Client: The target is a MarR family winged helix-turn-helix transcriptional regulator from Actinomycetes: MLCRLLQQSFDAFDEAAAARLGVNRTDLRALDVVLGAGPVTAGELTAALRLSPAATTTVIDRLERSGLVARTRDSTNRRRVLVEATTAARAAEREIYRPVGEAGLHALARYDRAQLEAILDFLTTARRLQQEHAERVAAGPLLIP

The starting design is a 66-residue minibinder: SGDTEEQKEMKILYFAVMFVLEAIAYGDDDPDEENLIANKQTARIRAYTDDEETVEKLKALLEKLK

The two are predicted to dock like this:
Amino acid sequence: MLCRLLQQSFDAFDEAAAARLGVNRTDLRALDVVLGAGPVTAGELTAALRLSPAATTTVIDRLERSGLVARTRDSTNRRRVLVEATTAARAAEREIYRPVGEAGLHALARYDRAQLEAILDFLTTARRLQQEHAERVAAGPLLIP
Amino acid sequence: SGDTEEQKEMKILYFAVMFVLEAIAYGDDDPDEENLIANKQTARIRAYTDDEETVEKLKALLEKLK
Repeated sequence: MLCRLLQQSFDAFDEAAAARLGVNRTDLRALDVVLGAGPVTAGELTAALRLSPAATTTVIDRLERSGLVARTRDSTNRRRVLVEATTAARAAEREIYRPVGEAGLHALARYDRAQLEAILDFLTTARRLQQEHAERVAAGPLLIP
Repeated sequence: SGDTEEQKEMKILYFAVMFVLEAIAYGDDDPDEENLIANKQTARIRAYTDDEETVEKLKALLEKLK
């Protein structure tokens, strides 16, 4: 129950972030790849997003028109085009996320190291158990014919 | 202040908690979703700090926790 409410809150935050940037959720996912991985090719972005090459080109075009990414030529291979985040994208990312990150640090400051390590251990264990049992359920026979 | 080596390590631990929660919230039904989650996490880390040592330490910790 609580985990589902948390998932909804992360999804709502991402929807708000996409709206503040003037992009859709797919565009936001693409921007996150570029911001996280640094300069990438369209092929690398296609693989990361699991989109068609045409859909990826459309996403890159939208992000470029919004001033969030730029296409550049690879200095070591001029036939290679790289997609990288703009200064405006990095500034917008800070504006959206830095305040909630700082609020989170303040809110969690009441926990000491042992408590935070126990929380991490619990979360990691719960994730692994859920994955293992999801695989068990997926491998089983159809229950409602 | 938040300048001591211990305070930096505690910030890394706080962020690790938040990012593992985010990974759980998005679900890992598809093995390839881990790459998207890792890139999203790296983007958020870079929004919080320009210190590359902190970025790399946090990325390494999150990879270990997979």

How does it sit?

Consultant: Its first helix lies along a hydrophobic surface that includes target Phe10, Leu105, Leu120 and Leu123. The second forms salt bridges with target Asp14, Asp32 and Glu93, and the third touches target Leu120. All structures and outcomes here come from computational prediction, with no laboratory measurement behind them.

Client: Each candidate is compared with the parent, the best design so far. What about Leu36→Val, where the second helix rests on target Ala48?

Consultant: Predicted binding is about the same, so the parent stays. Valine only grazes target Arg29, Val33 and Ala48, suggesting that the leucine's packing contributes little.

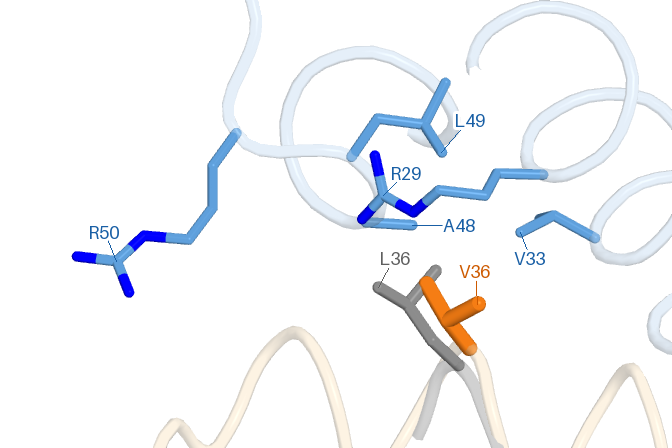
Binder Leu36→Val near target Arg29, Val33 and Ala48, with the old side chain gray, the new one orange and target residues blue. Dashes in these pictures mark polar contacts in a single prediction; the text goes by what most predictions agree on, which may be fewer bonds.

Client: Next is Tyr48→Ile. This second-helix tyrosine lies against target Tyr97, Arg98 and Gly101.

Consultant: The candidate is expected to bind similarly and is not kept. Isoleucine just brushes those residues, so the aromatic ring seems dispensable.

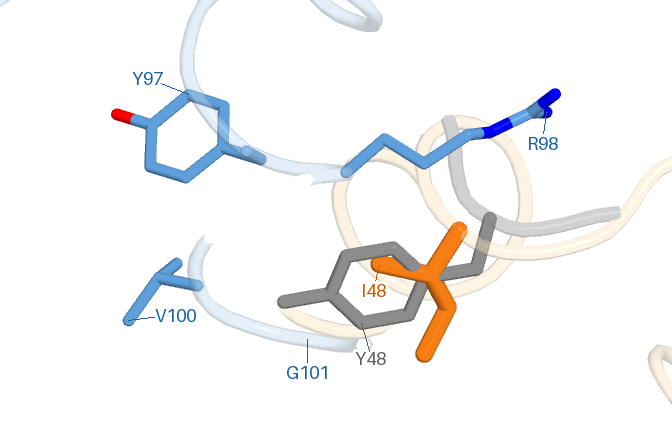
Binder Tyr48→Ile beside target Tyr97, Arg98 and Gly101.

Client: And Arg44→Asp, in the same helix? The arginine forms salt bridges with target Asp32 and Glu93, and both packs against and hydrogen-bonds to target Tyr97.

Consultant: Predicted binding is weaker, so arginine stays. The aspartate cannot be placed reliably, but a short, negative side chain probably forfeits those bridges and is repelled by the acidic patch.

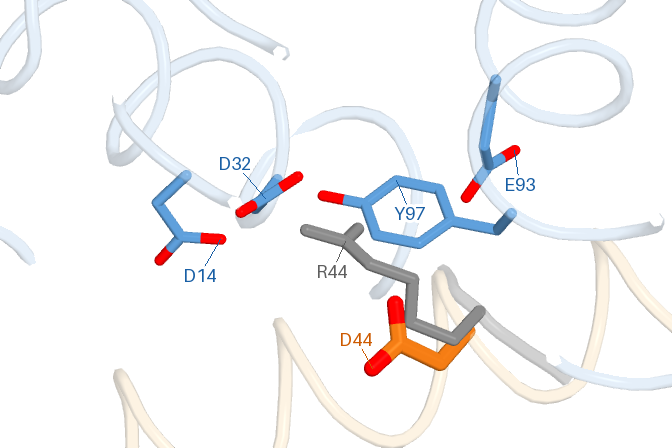
Binder Arg44→Asp with target Asp32, Glu93 and Tyr97.

Client: What does Met10→Pro do? The methionine, in the first helix, contacts target Asp112 and Arg113.

Consultant: This is expected to be a weaker binder and is set aside. Proline hardly reaches target Leu116, and binder Tyr48 loses packing against target Tyr97 and Gly101, despite gains elsewhere. Lacking a backbone amide hydrogen, proline may distort the helix.

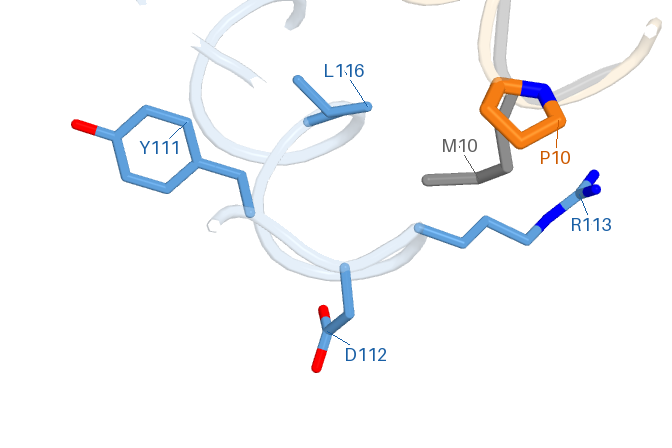
Binder Met10→Pro near target Asp112, Arg113 and Leu116.

Client: How about Leu65→Pro, where the third helix meets target Leu120?

Consultant: The parent stays, because predicted binding is weaker. Proline holds no consistent target contact, although binder Ala23 now meets target Arg127. Lost hydrophobic packing or a disturbed helix end could be responsible.

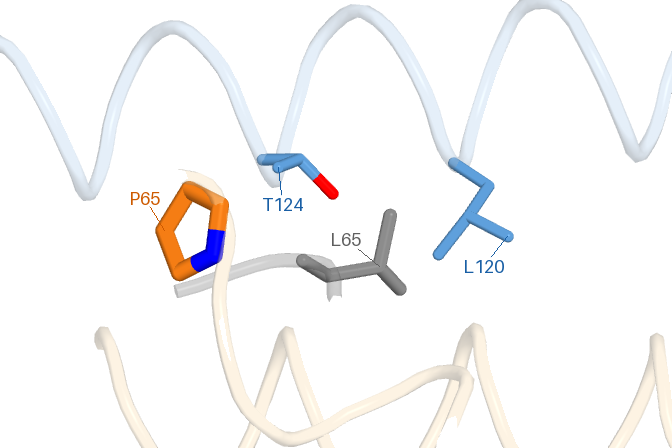
Binder Leu65→Pro beside target Leu120 and Thr124.

Client: Ala23→Leu changes a first-helix residue that only skims target Arg127. What happens?

Consultant: Predicted binding is stronger, and this becomes the parent. Leucine packs against that arginine, plausibly using its longer reach to cover the nonpolar part of the side chain. Other contacts shift too: binder Met18 meets target Phe10, while binder Tyr26 loses its hydrogen bond to target Asp14. The benefit may therefore be partly indirect.

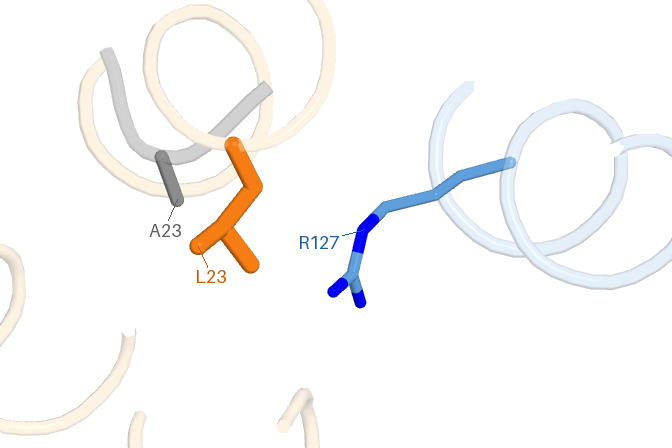
Binder Ala23→Leu next to target Arg127.

Client: What of Leu13→Tyr? In this parent, the first-helix leucine touches target Leu116 and Glu117.

Consultant: Expected binding hardly changes, and leucine remains. Tyrosine keeps those contacts, adds target Arg113 and Leu120, and hydrogen-bonds to target Glu117. However, binder Val20 loses its packing on target Leu120, so gains and losses may cancel.

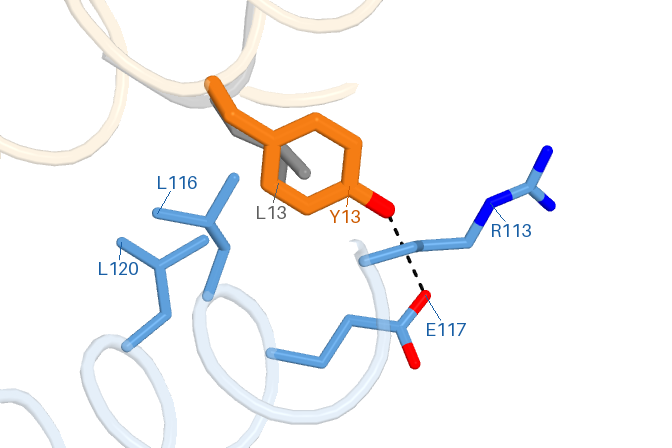
Binder Leu13→Tyr among target Arg113, Leu116, Glu117 and Leu120.

Client: And Asp29→Asn? This loop aspartate sits near another negative charge, target Glu135.

Consultant: Predicted binding is comparable, so the mutation is left out. Asparagine removes the like-charge pairing and hydrogen-bonds to target Gln131. Competition from water may limit the value of that bond.

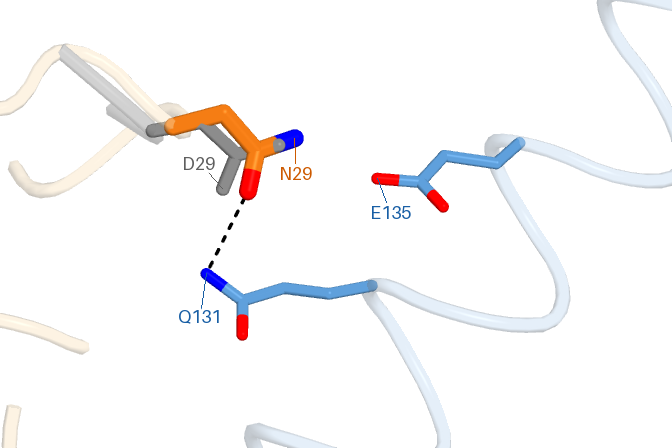
Binder Asp29→Asn near target Gln131 and Glu135.

Client: How does Tyr48→Val fare? The tyrosine now lies against target Arg98, Gly101, Glu102 and Leu105.

Consultant: It is expected to be a stronger binder and becomes the parent. Valine retains target Arg98, Gly101 and Leu105, while neighbouring binder Ala47 gains packing against target Tyr97 and Arg98. A compact side chain may let the helix settle better. Isoleucine makes little difference in the earlier parent, though, so exact shape or the surrounding design probably matters.

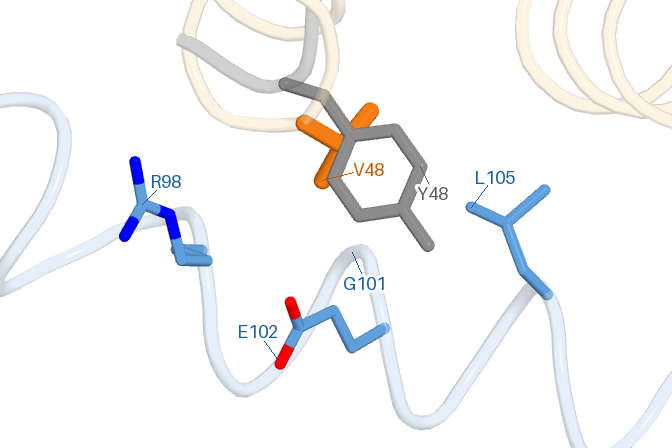
Binder Tyr48→Val with target Arg98, Gly101, Glu102 and Leu105.

Client: Next comes Tyr26→Phe, in the first helix. The tyrosine contacts target Gln7, Phe10 and Asp11, hydrogen-bonding to the last.

Consultant: Modelled binding stays level, and the parent is unchanged. Phenylalanine preserves the packing without that hydrogen bond, which suggests that the hydroxyl adds little.

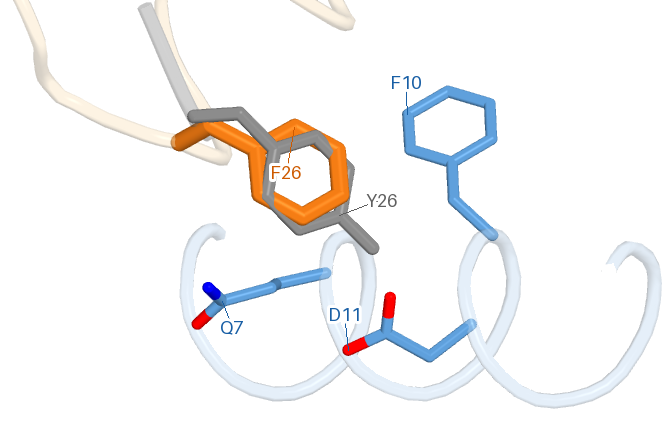
Binder Tyr26→Phe beside target Gln7, Phe10 and Asp11.

Client: What about Asp28→Ala? This loop residue makes a backbone hydrogen bond to target Arg127.

Consultant: Predicted binding is stronger, so the mutation is carried forward. The backbone bond survives, and another forms to target Gln131. Such bonds need no carboxylate, and alanine may help the loop approach without the cost of stripping water from a charge.

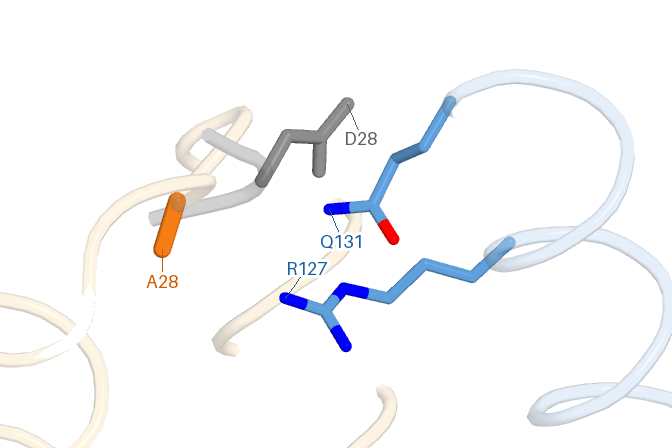
Binder Asp28→Ala near target Arg127 and Gln131.

Client: And Val17→Ile, where the first helix meets target Ile119 and Leu120?

Consultant: This candidate is expected to be a stronger binder and takes over as parent. Isoleucine holds both contacts and also reaches target Leu116. Its extra carbon likely fills spare room on this hydrophobic surface.

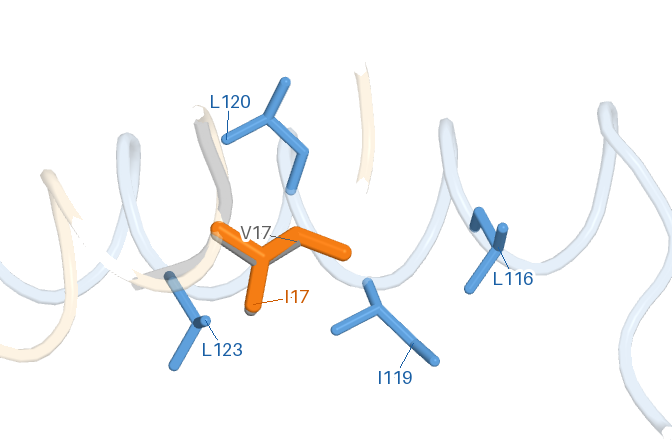
Binder Val17→Ile among target Leu116, Ile119 and Leu120.

Client: Glu9→Ser replaces a first-helix glutamate that forms a salt bridge with target Arg113. What follows?

Consultant: There is no clear change in predicted binding, and glutamate stays. Serine scarcely contacts the arginine, but binder Glu6 picks up the salt bridge, which may compensate.

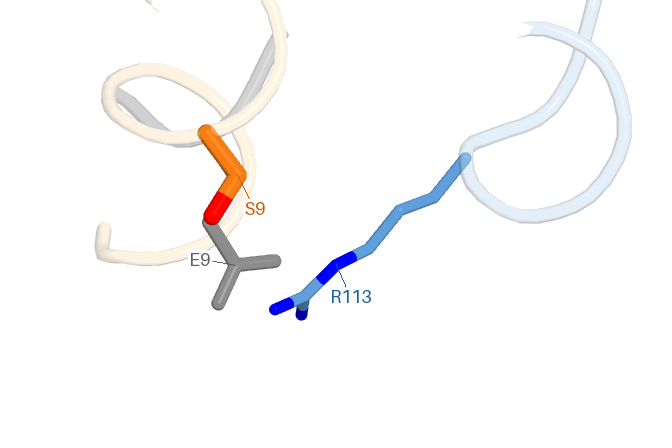
Binder Glu9→Ser next to target Arg113.

Client: How about Ala25→Val? This first-helix alanine nestles against target Leu6, Gln7 and Phe10.

Consultant: It is expected to bind about as well as the parent and is not adopted. Valine touches the same residues, so the site apparently accepts extra bulk without rewarding it.

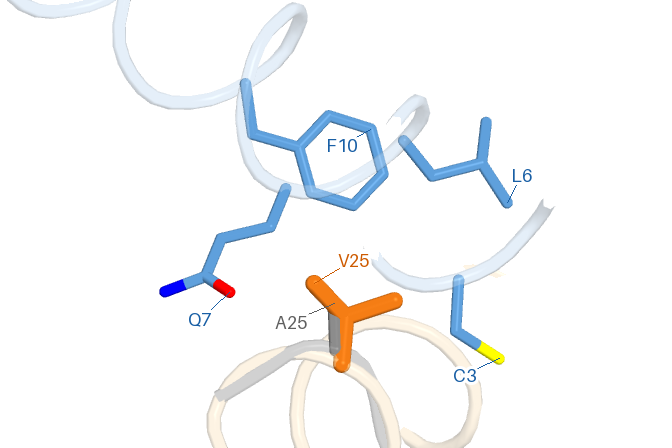
Binder Ala25→Val with target Leu6, Gln7 and Phe10.

Client: And Thr42→Leu, where the second helix lies over target Gly36?

Consultant: Predicted binding is much the same, leaving threonine in place. Leucine still packs against only that glycine, which presumably offers little extra surface to bury.

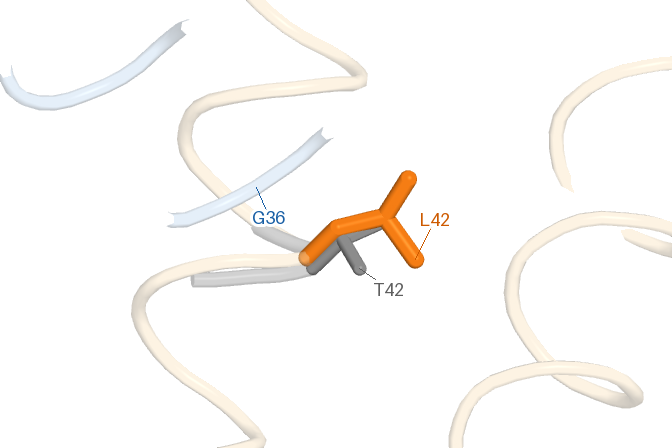
Binder Thr42→Leu beside target Gly36.

Client: What does Leu21→Ala do? The first-helix leucine contacts target Leu123.

Consultant: Expected binding is essentially unchanged, and the parent stands. Alanine loses that packing and only brushes target Leu6 and Phe10. The contacts do not explain why the loss is tolerated.

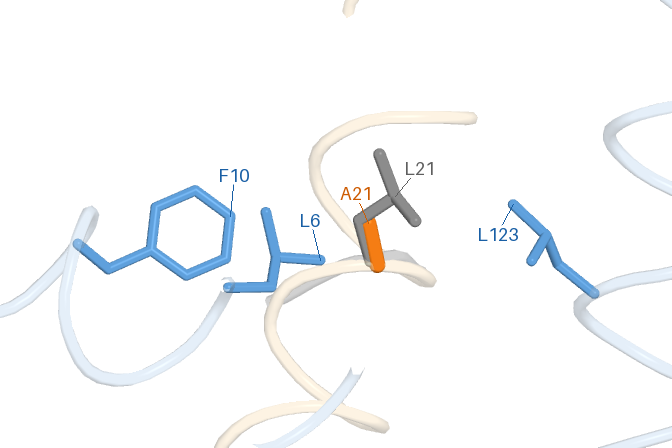
Binder Leu21→Ala near target Leu6, Phe10 and Leu123.

Client: Which design is best overall?

Consultant: The one carrying Val17→Ile/Ala23→Leu/Asp28→Ala/Tyr48→Val. Its predicted binding is far stronger than the starting design's, and its interface is modelled with confidence. Its sequence is: SGDTEEQKEMKILYFAIMFVLELIAYGADDPDEENLIANKQTARIRAVTDDEETVEKLKALLEKLK

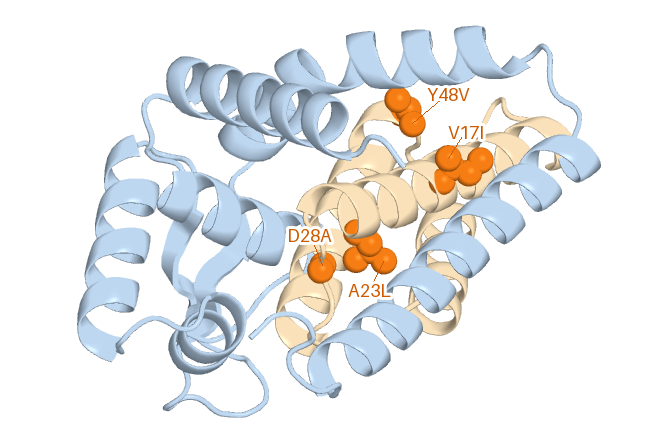
The final complex, with the target pale blue, the binder pale orange and Val17→Ile/Ala23→Leu/Asp28→Ala/Tyr48→Val as orange spheres.

Client: So what does this target want from a binder?

Consultant: The predictions favor a hydrophobic first-helix face along target Leu116, Ile119, Leu120 and Leu123, with isoleucine at binder position 17 and leucine at 23 reaching target Arg127. In the binder's loop, they favor alanine over aspartate at 28, where the backbone does the hydrogen bonding.

On the binder's second helix, they favor positive Arg44 facing target Asp32 and Glu93, and a compact valine at 48 against target Arg98, Gly101 and Leu105. Binder Leu65 adds hydrophobic packing from the third helix.

Extra bulk at binder positions 13, 25 and 42 brings no clear predicted benefit, nor does an added hydrogen bond at 29. The changes to avoid, according to the predictions, are aspartate at binder position 44 and proline at helical positions 10 and 65.